Side-chain recognition between a minibinder and a DUF2158 protein

A serine in one strand of the DUF2158 domain-containing protein from Comamonadaceae meets two different parts of a designed binder. Its backbone hydrogen-bonds to a binder strand, while a methionine from the binder's helix rests against it. Around this serine the target presents hydrophobic patches, small polar residues and acidic side chains. The structures and binding effects described here are all inferred by computation, and none has been measured.

The target sequence is: MSQQAIIRGEVSFRVGDGMLMPIPDGPVDIELADDSVTLSWMEGHDAGSAAITRDEYERYVREGKIRLG

The starting design, a minibinder of 79 residues, is: SKFNKEKLENKLRMVRRMYEILKRKGWSGRFIIIYPKNEEETEYGTVEFPISEYPEMIEAIKKLMKERGPSVAVVFYKN

Along the binder's first helix, Arg13, Arg24 and Lys25 form salt bridges with target Asp35, Glu31 and Asp29, respectively. In the binder's third strand, Phe76 and Lys78 pair backbone to backbone with target Ser49 and Ala47. Each mutant is made from and compared with the baseline, the best design up to that point.

In this model, Phe76Met appears to leave the binder far worse at binding the target. Phe76 hydrogen-bonds through its backbone to target Ser49, whereas the mutant cannot be placed on the target with confidence. Methionine has the same backbone groups, so that bond alone does not explain the loss. The rigid ring may support the strand in a way that a flexible chain cannot.

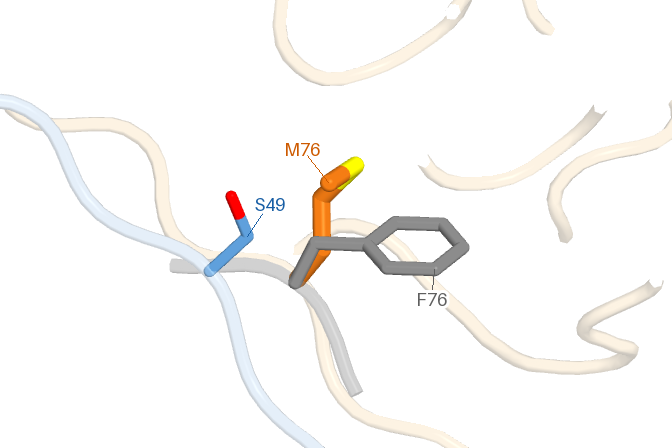
Binder mutation Phe76Met is shown with target Ser49, the old side chain in gray, the new one in orange and the target in blue. Throughout, dashed lines are the polar contacts of just the one model drawn; the discussion ignores those that don't recur across predictions.

The Phe76Tyr mutant's predicted affinity for the target is much lower than that of the baseline. Tyrosine keeps the ring and adds only a hydroxyl, yet the pairing with target Ser49 gives way to an uncertain complex. Aromatic character seems insufficient, perhaps because the surroundings cannot accept extra length or a polar tip.

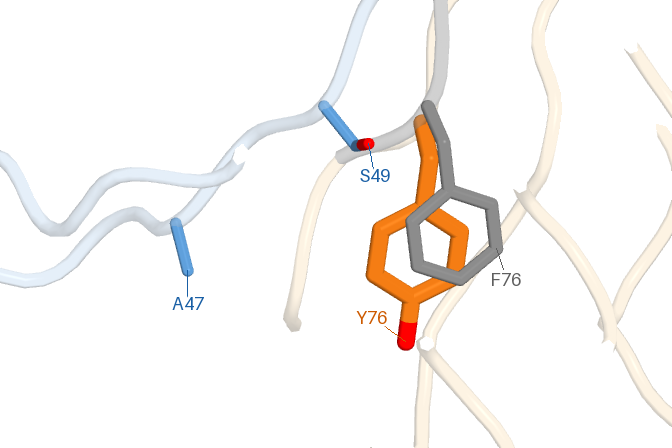
Binder mutation Phe76Tyr is shown with target Ala47 and Ser49.

With Arg13Glu, the binder is computed to bind more weakly than the baseline. Arg13, in the first helix, forms a salt bridge with target Asp35, and the mutant has no reliable bound arrangement. A likely cause is the charge reversal, which would set one carboxylate opposite another.

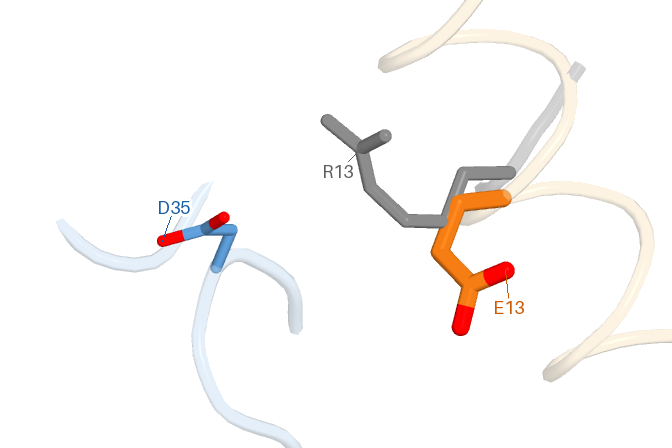
Binder mutation Arg13Glu is shown with target Asp35.

For Ile21Asn, the prediction is that binding stays about flat. Isoleucine at this helix position lies against target Glu31 and Thr38, while asparagine instead hydrogen-bonds to target Ser40. The polar contact may roughly repay the lost packing. The baseline keeps isoleucine.

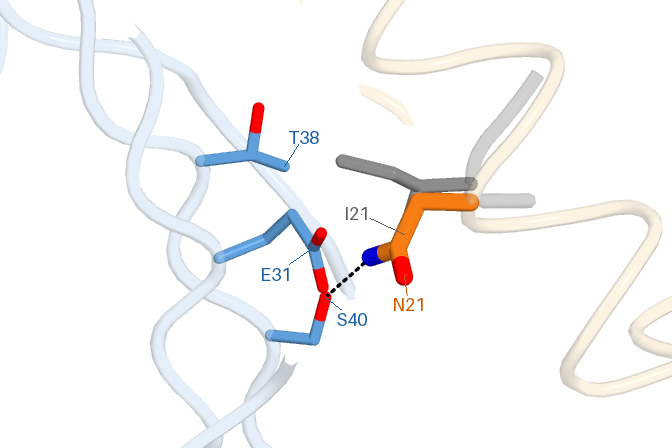
Binder mutation Ile21Asn is shown with target Glu31, Thr38 and Ser40.

The Phe76Val mutant is expected to bind the target far less tightly than the baseline. No dependable complex emerges in which to look for the original bond to target Ser49. Valine generally suits strands, so the result suggests that strand preference cannot make up for the volume and shape of the phenyl ring.

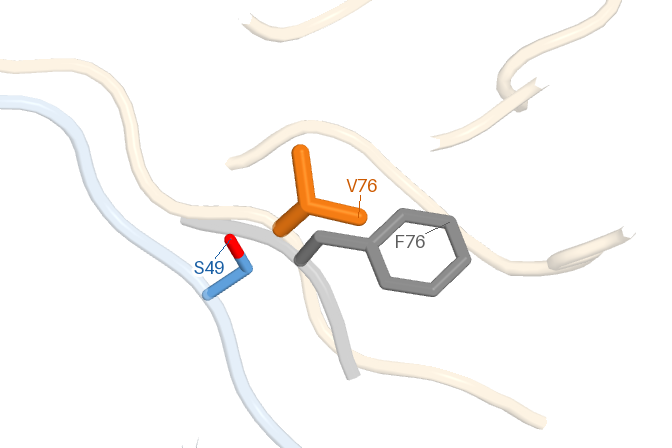
Binder mutation Phe76Val is shown with target Ser49.

Val47Leu is predicted to be roughly neutral for binding. This position in the binder's second strand makes no lasting contact with the target as either valine or leucine. The extra carbon apparently offers the interface nothing, and the mutation is not kept.

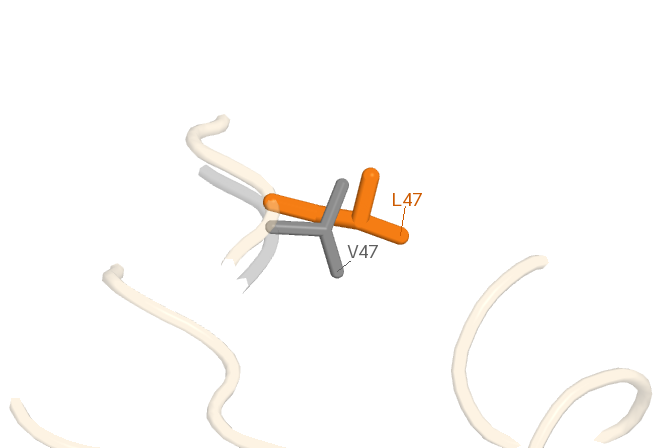
Binder mutation Val47Leu is shown, with no target residue near enough to draw.

Ile21Val appears, in the model, to make the binder better at binding the target. Valine sits against target Glu31 and Thr38 just as isoleucine does, so the contacts alone do not account for the gain. It keeps the branch next to the backbone while shedding a carbon, which may let the helix settle more comfortably. This mutant becomes the baseline.

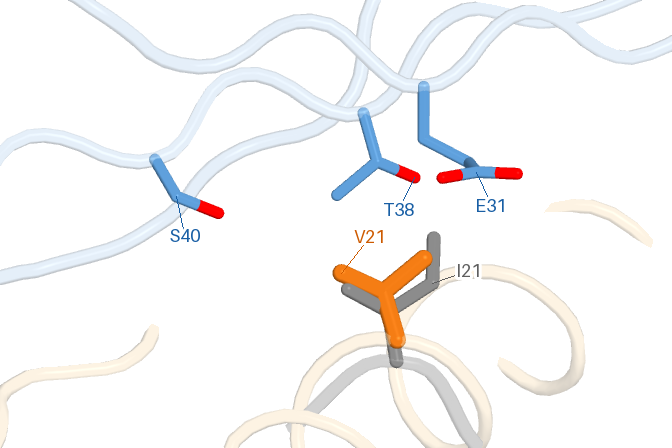
Binder mutation Ile21Val is shown with target Glu31, Thr38 and Ser40.

The computed affinity of the Asn79Asp mutant seems about the same as that of the baseline. Neither the amide nor the acid at the binder's last position engages the target steadily. Elsewhere, binder Trp27 gains contact with target Ala47 and binder Tyr77 loses contact with target Asp46, with little net effect. Asn79 stays.

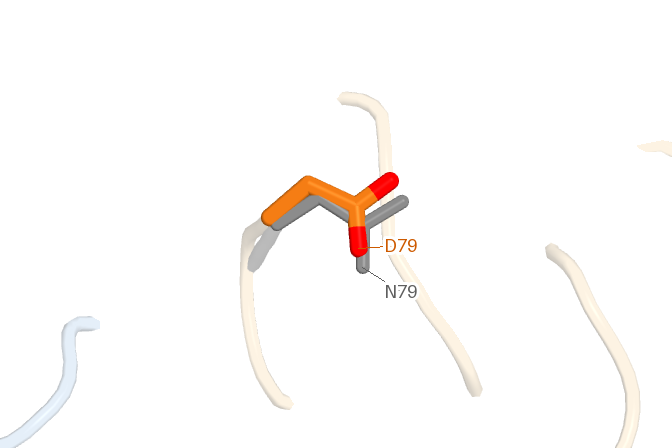
Binder mutation Asn79Asp is shown, with no target residue near enough to draw.

When Phe76Tyr is made in the Val21 background, the binder is predicted to bind much more weakly than the baseline. Once again, a complex with a backbone bond to target Ser49 is replaced by one too uncertain to interpret. The change in the helix evidently does not offset the cost of the hydroxyl.

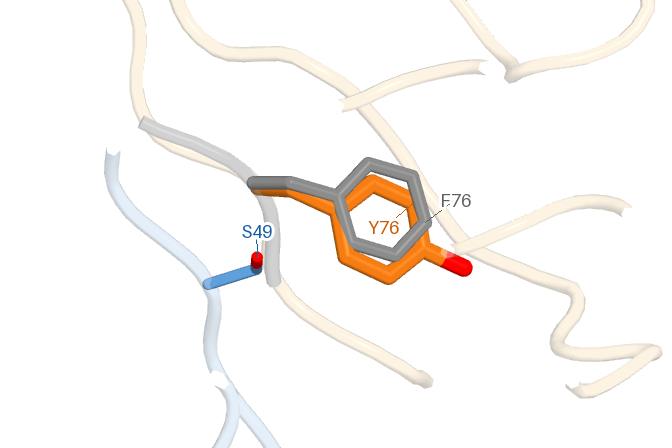
Binder mutation Phe76Tyr is shown with target Ser49.

The call for Glu40Asp is that modelled binding is essentially flat. The mutation shortens an acidic side chain in a binder loop, and neither version holds a contact with the target. Binder Trp27 again picks up target Ala47, without a clear benefit, and the baseline is unchanged.

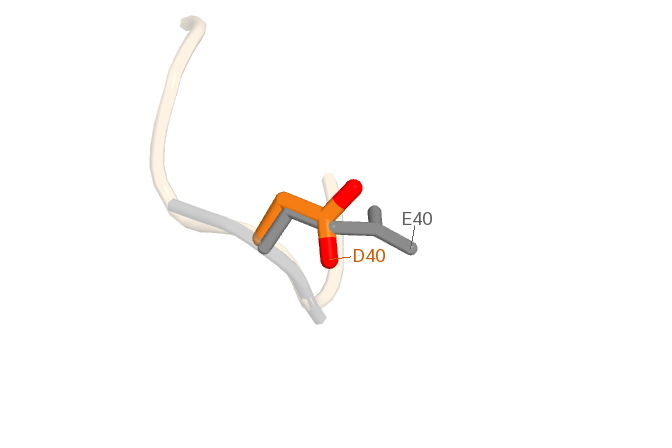
Binder mutation Glu40Asp is shown, with no target residue near enough to draw.

The Val21Leu mutant should, by prediction, bind far less tightly than the baseline. Valine fits against target Glu31 and Thr38, but with leucine the binder finds no convincing placement. Leucine is the same size as the tolerated isoleucine, which points to shape as the cause. Its two methyl groups fork farther from the backbone and may crowd a space that still admits the smaller, flat amide of asparagine.

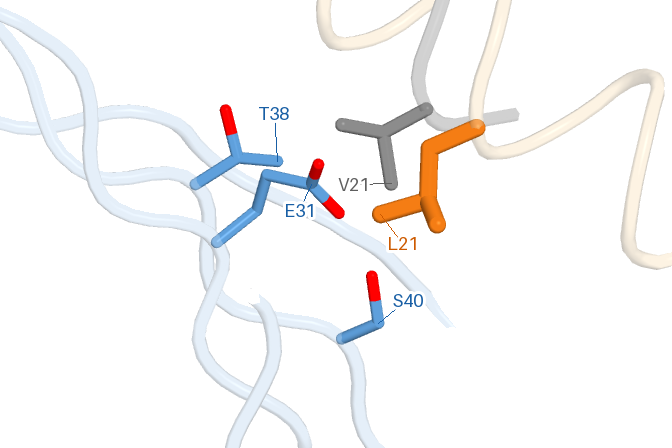
Binder mutation Val21Leu is shown with target Glu31, Thr38 and Ser40.

Arg17His is a predicted gain for binding. In the baseline, this helix arginine touches target Ala33 and forms a salt bridge with target Asp35. Histidine gives up the bridge, keeps Ala33, and adds packing against target Glu31 and a hydrogen bond to target Thr38. Binder Met18 also shifts from target Ser49 to Ala51, and binder Trp27 gains target Ala47. A compact ring that both packs and hydrogen-bonds seems to suit this spot better than a long cation, perhaps because binder Arg13 already pairs with Asp35. His17 joins Val21 in the baseline.

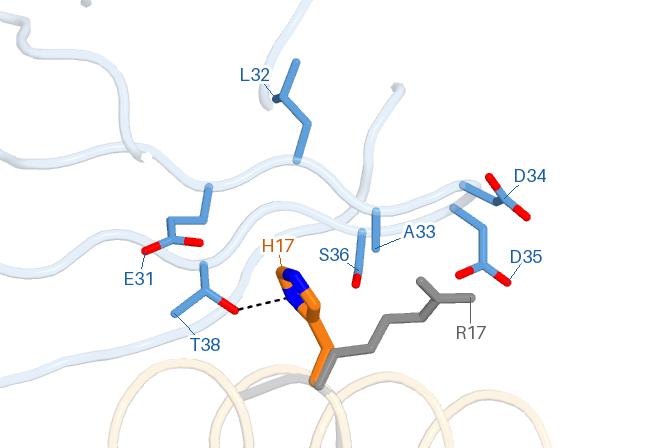
Binder mutation Arg17His is shown with target residues including Glu31, Ala33, Asp35 and Thr38.

As modelled, Leu22Phe appears to leave the binder much worse at binding the target. Leu22, in the first helix, only grazes target Ser49, and the mutant yields no trustworthy complex. So light a contact explains little, but the larger ring may crowd the interface or disturb the binder's own core.

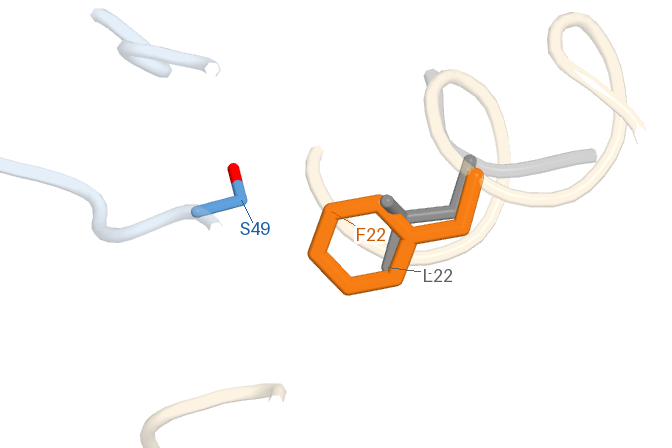
Binder mutation Leu22Phe is shown with target Ser49.

The Ala73Asn mutant's predicted affinity is about level with that of the baseline. Alanine, in the third strand, nestles against target Phe13 and Val15. Asparagine keeps the first contact, loses the second and hydrogen-bonds to the backbone of target Arg14. Meanwhile binder Ile34 gains target Phe13, and binder Met18 trades target Ala51 for Thr38 and Ser49. These exchanges seem to cancel, and Ala73 is retained.

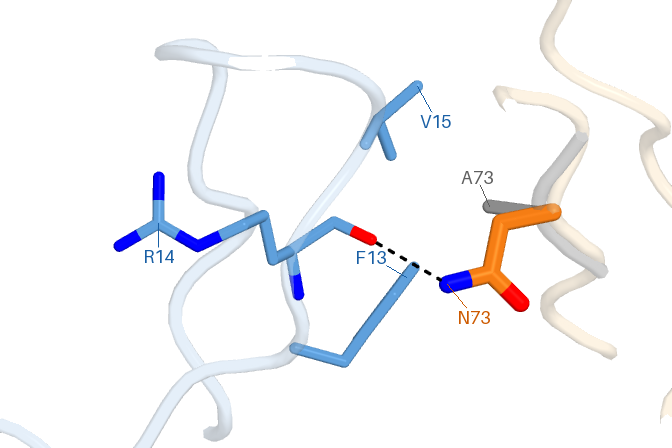
Binder mutation Ala73Asn is shown with target Phe13, Arg14 and Val15.

With Ser71Gly, the binder is computed to bind more strongly than the baseline. The serine, in a binder loop, rests on target Gly16, whereas glycine merely brushes target Val15 and Gly16. No substantial new contact explains the gain. Glycine can adopt backbone angles unfavorable to other residues and may ease the turn into the third strand. The mutation is carried forward.

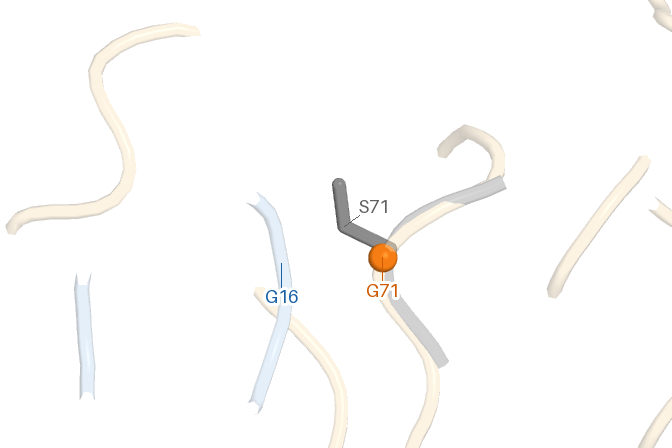
Binder mutation Ser71Gly is shown with target Gly16.

For Phe76Leu, predicted binding is sharply down. The backbone hydrogen bond to target Ser49 survives, and contacts are even added, by binder Met18 with target Thr38 and Ser49 and by binder Leu22 with target Ser49. The loss is therefore not visible in the contacts. Taken with methionine, tyrosine and valine, the result suggests that the exact shape of phenylalanine matters, possibly for packing within the binder.

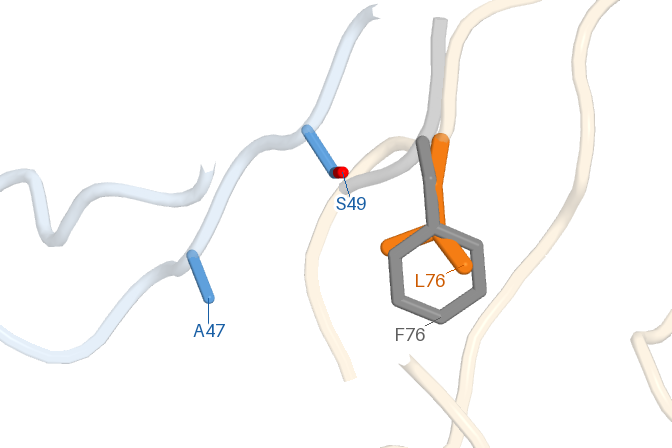
Binder mutation Phe76Leu is shown with target Ala47 and Ser49.

The best design overall combines Arg17His, Ile21Val and Ser71Gly. It is predicted to bind far better than the starting design, and its interface is modelled with confidence.

Its sequence is: SKFNKEKLENKLRMVRHMYEVLKRKGWSGRFIIIYPKNEEETEYGTVEFPISEYPEMIEAIKKLMKERGPGVAVVFYKN

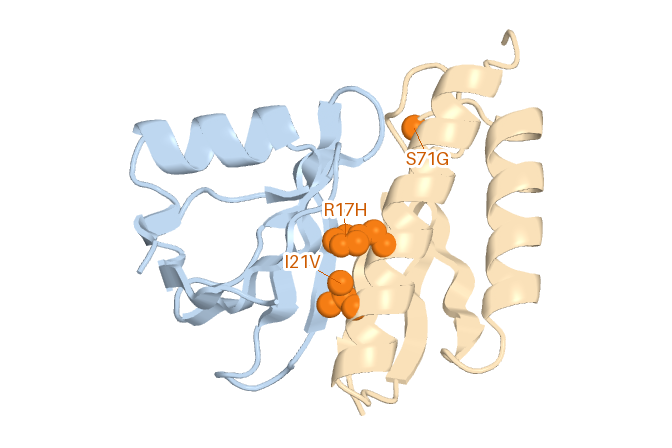
The whole final complex is shown with the target in pale blue, the binder in pale orange and the changes Arg17His, Ile21Val and Ser71Gly as orange spheres.

The predictions favor a binder that meets this target with both a helix and a strand. On the helix, positive side chains at positions 13, 24 and 25 answer target Asp35, Glu31 and Asp29, although only position 13 is probed by mutation. Between them, the surface around target Glu31 and Thr38 favors compact residues, with a hydrogen-bonding histidine at binder position 17 and a small, beta-branched valine at 21. The third strand pairs with the backbone of target Ser49 and Ala47, and does best with phenylalanine at 76 and glycine at 71 in the preceding loop.

Hydrophobic packing completes the modelled interface. Binder Met14 and Met18 lie around target Ala51, binder Trp27 covers target Met42, Ala47 and Gly48, and binder Ile34, Tyr44, Ala73 and Val75 share the patch formed by target Phe13, Val15, Met19 and Trp41. In the binder, the predictions disfavor glutamate at 13, leucine at 21, phenylalanine at 22 and every tested replacement of Phe76. They show little to gain from conservative changes away from the interface, or from simply trading a packing contact for a hydrogen bond.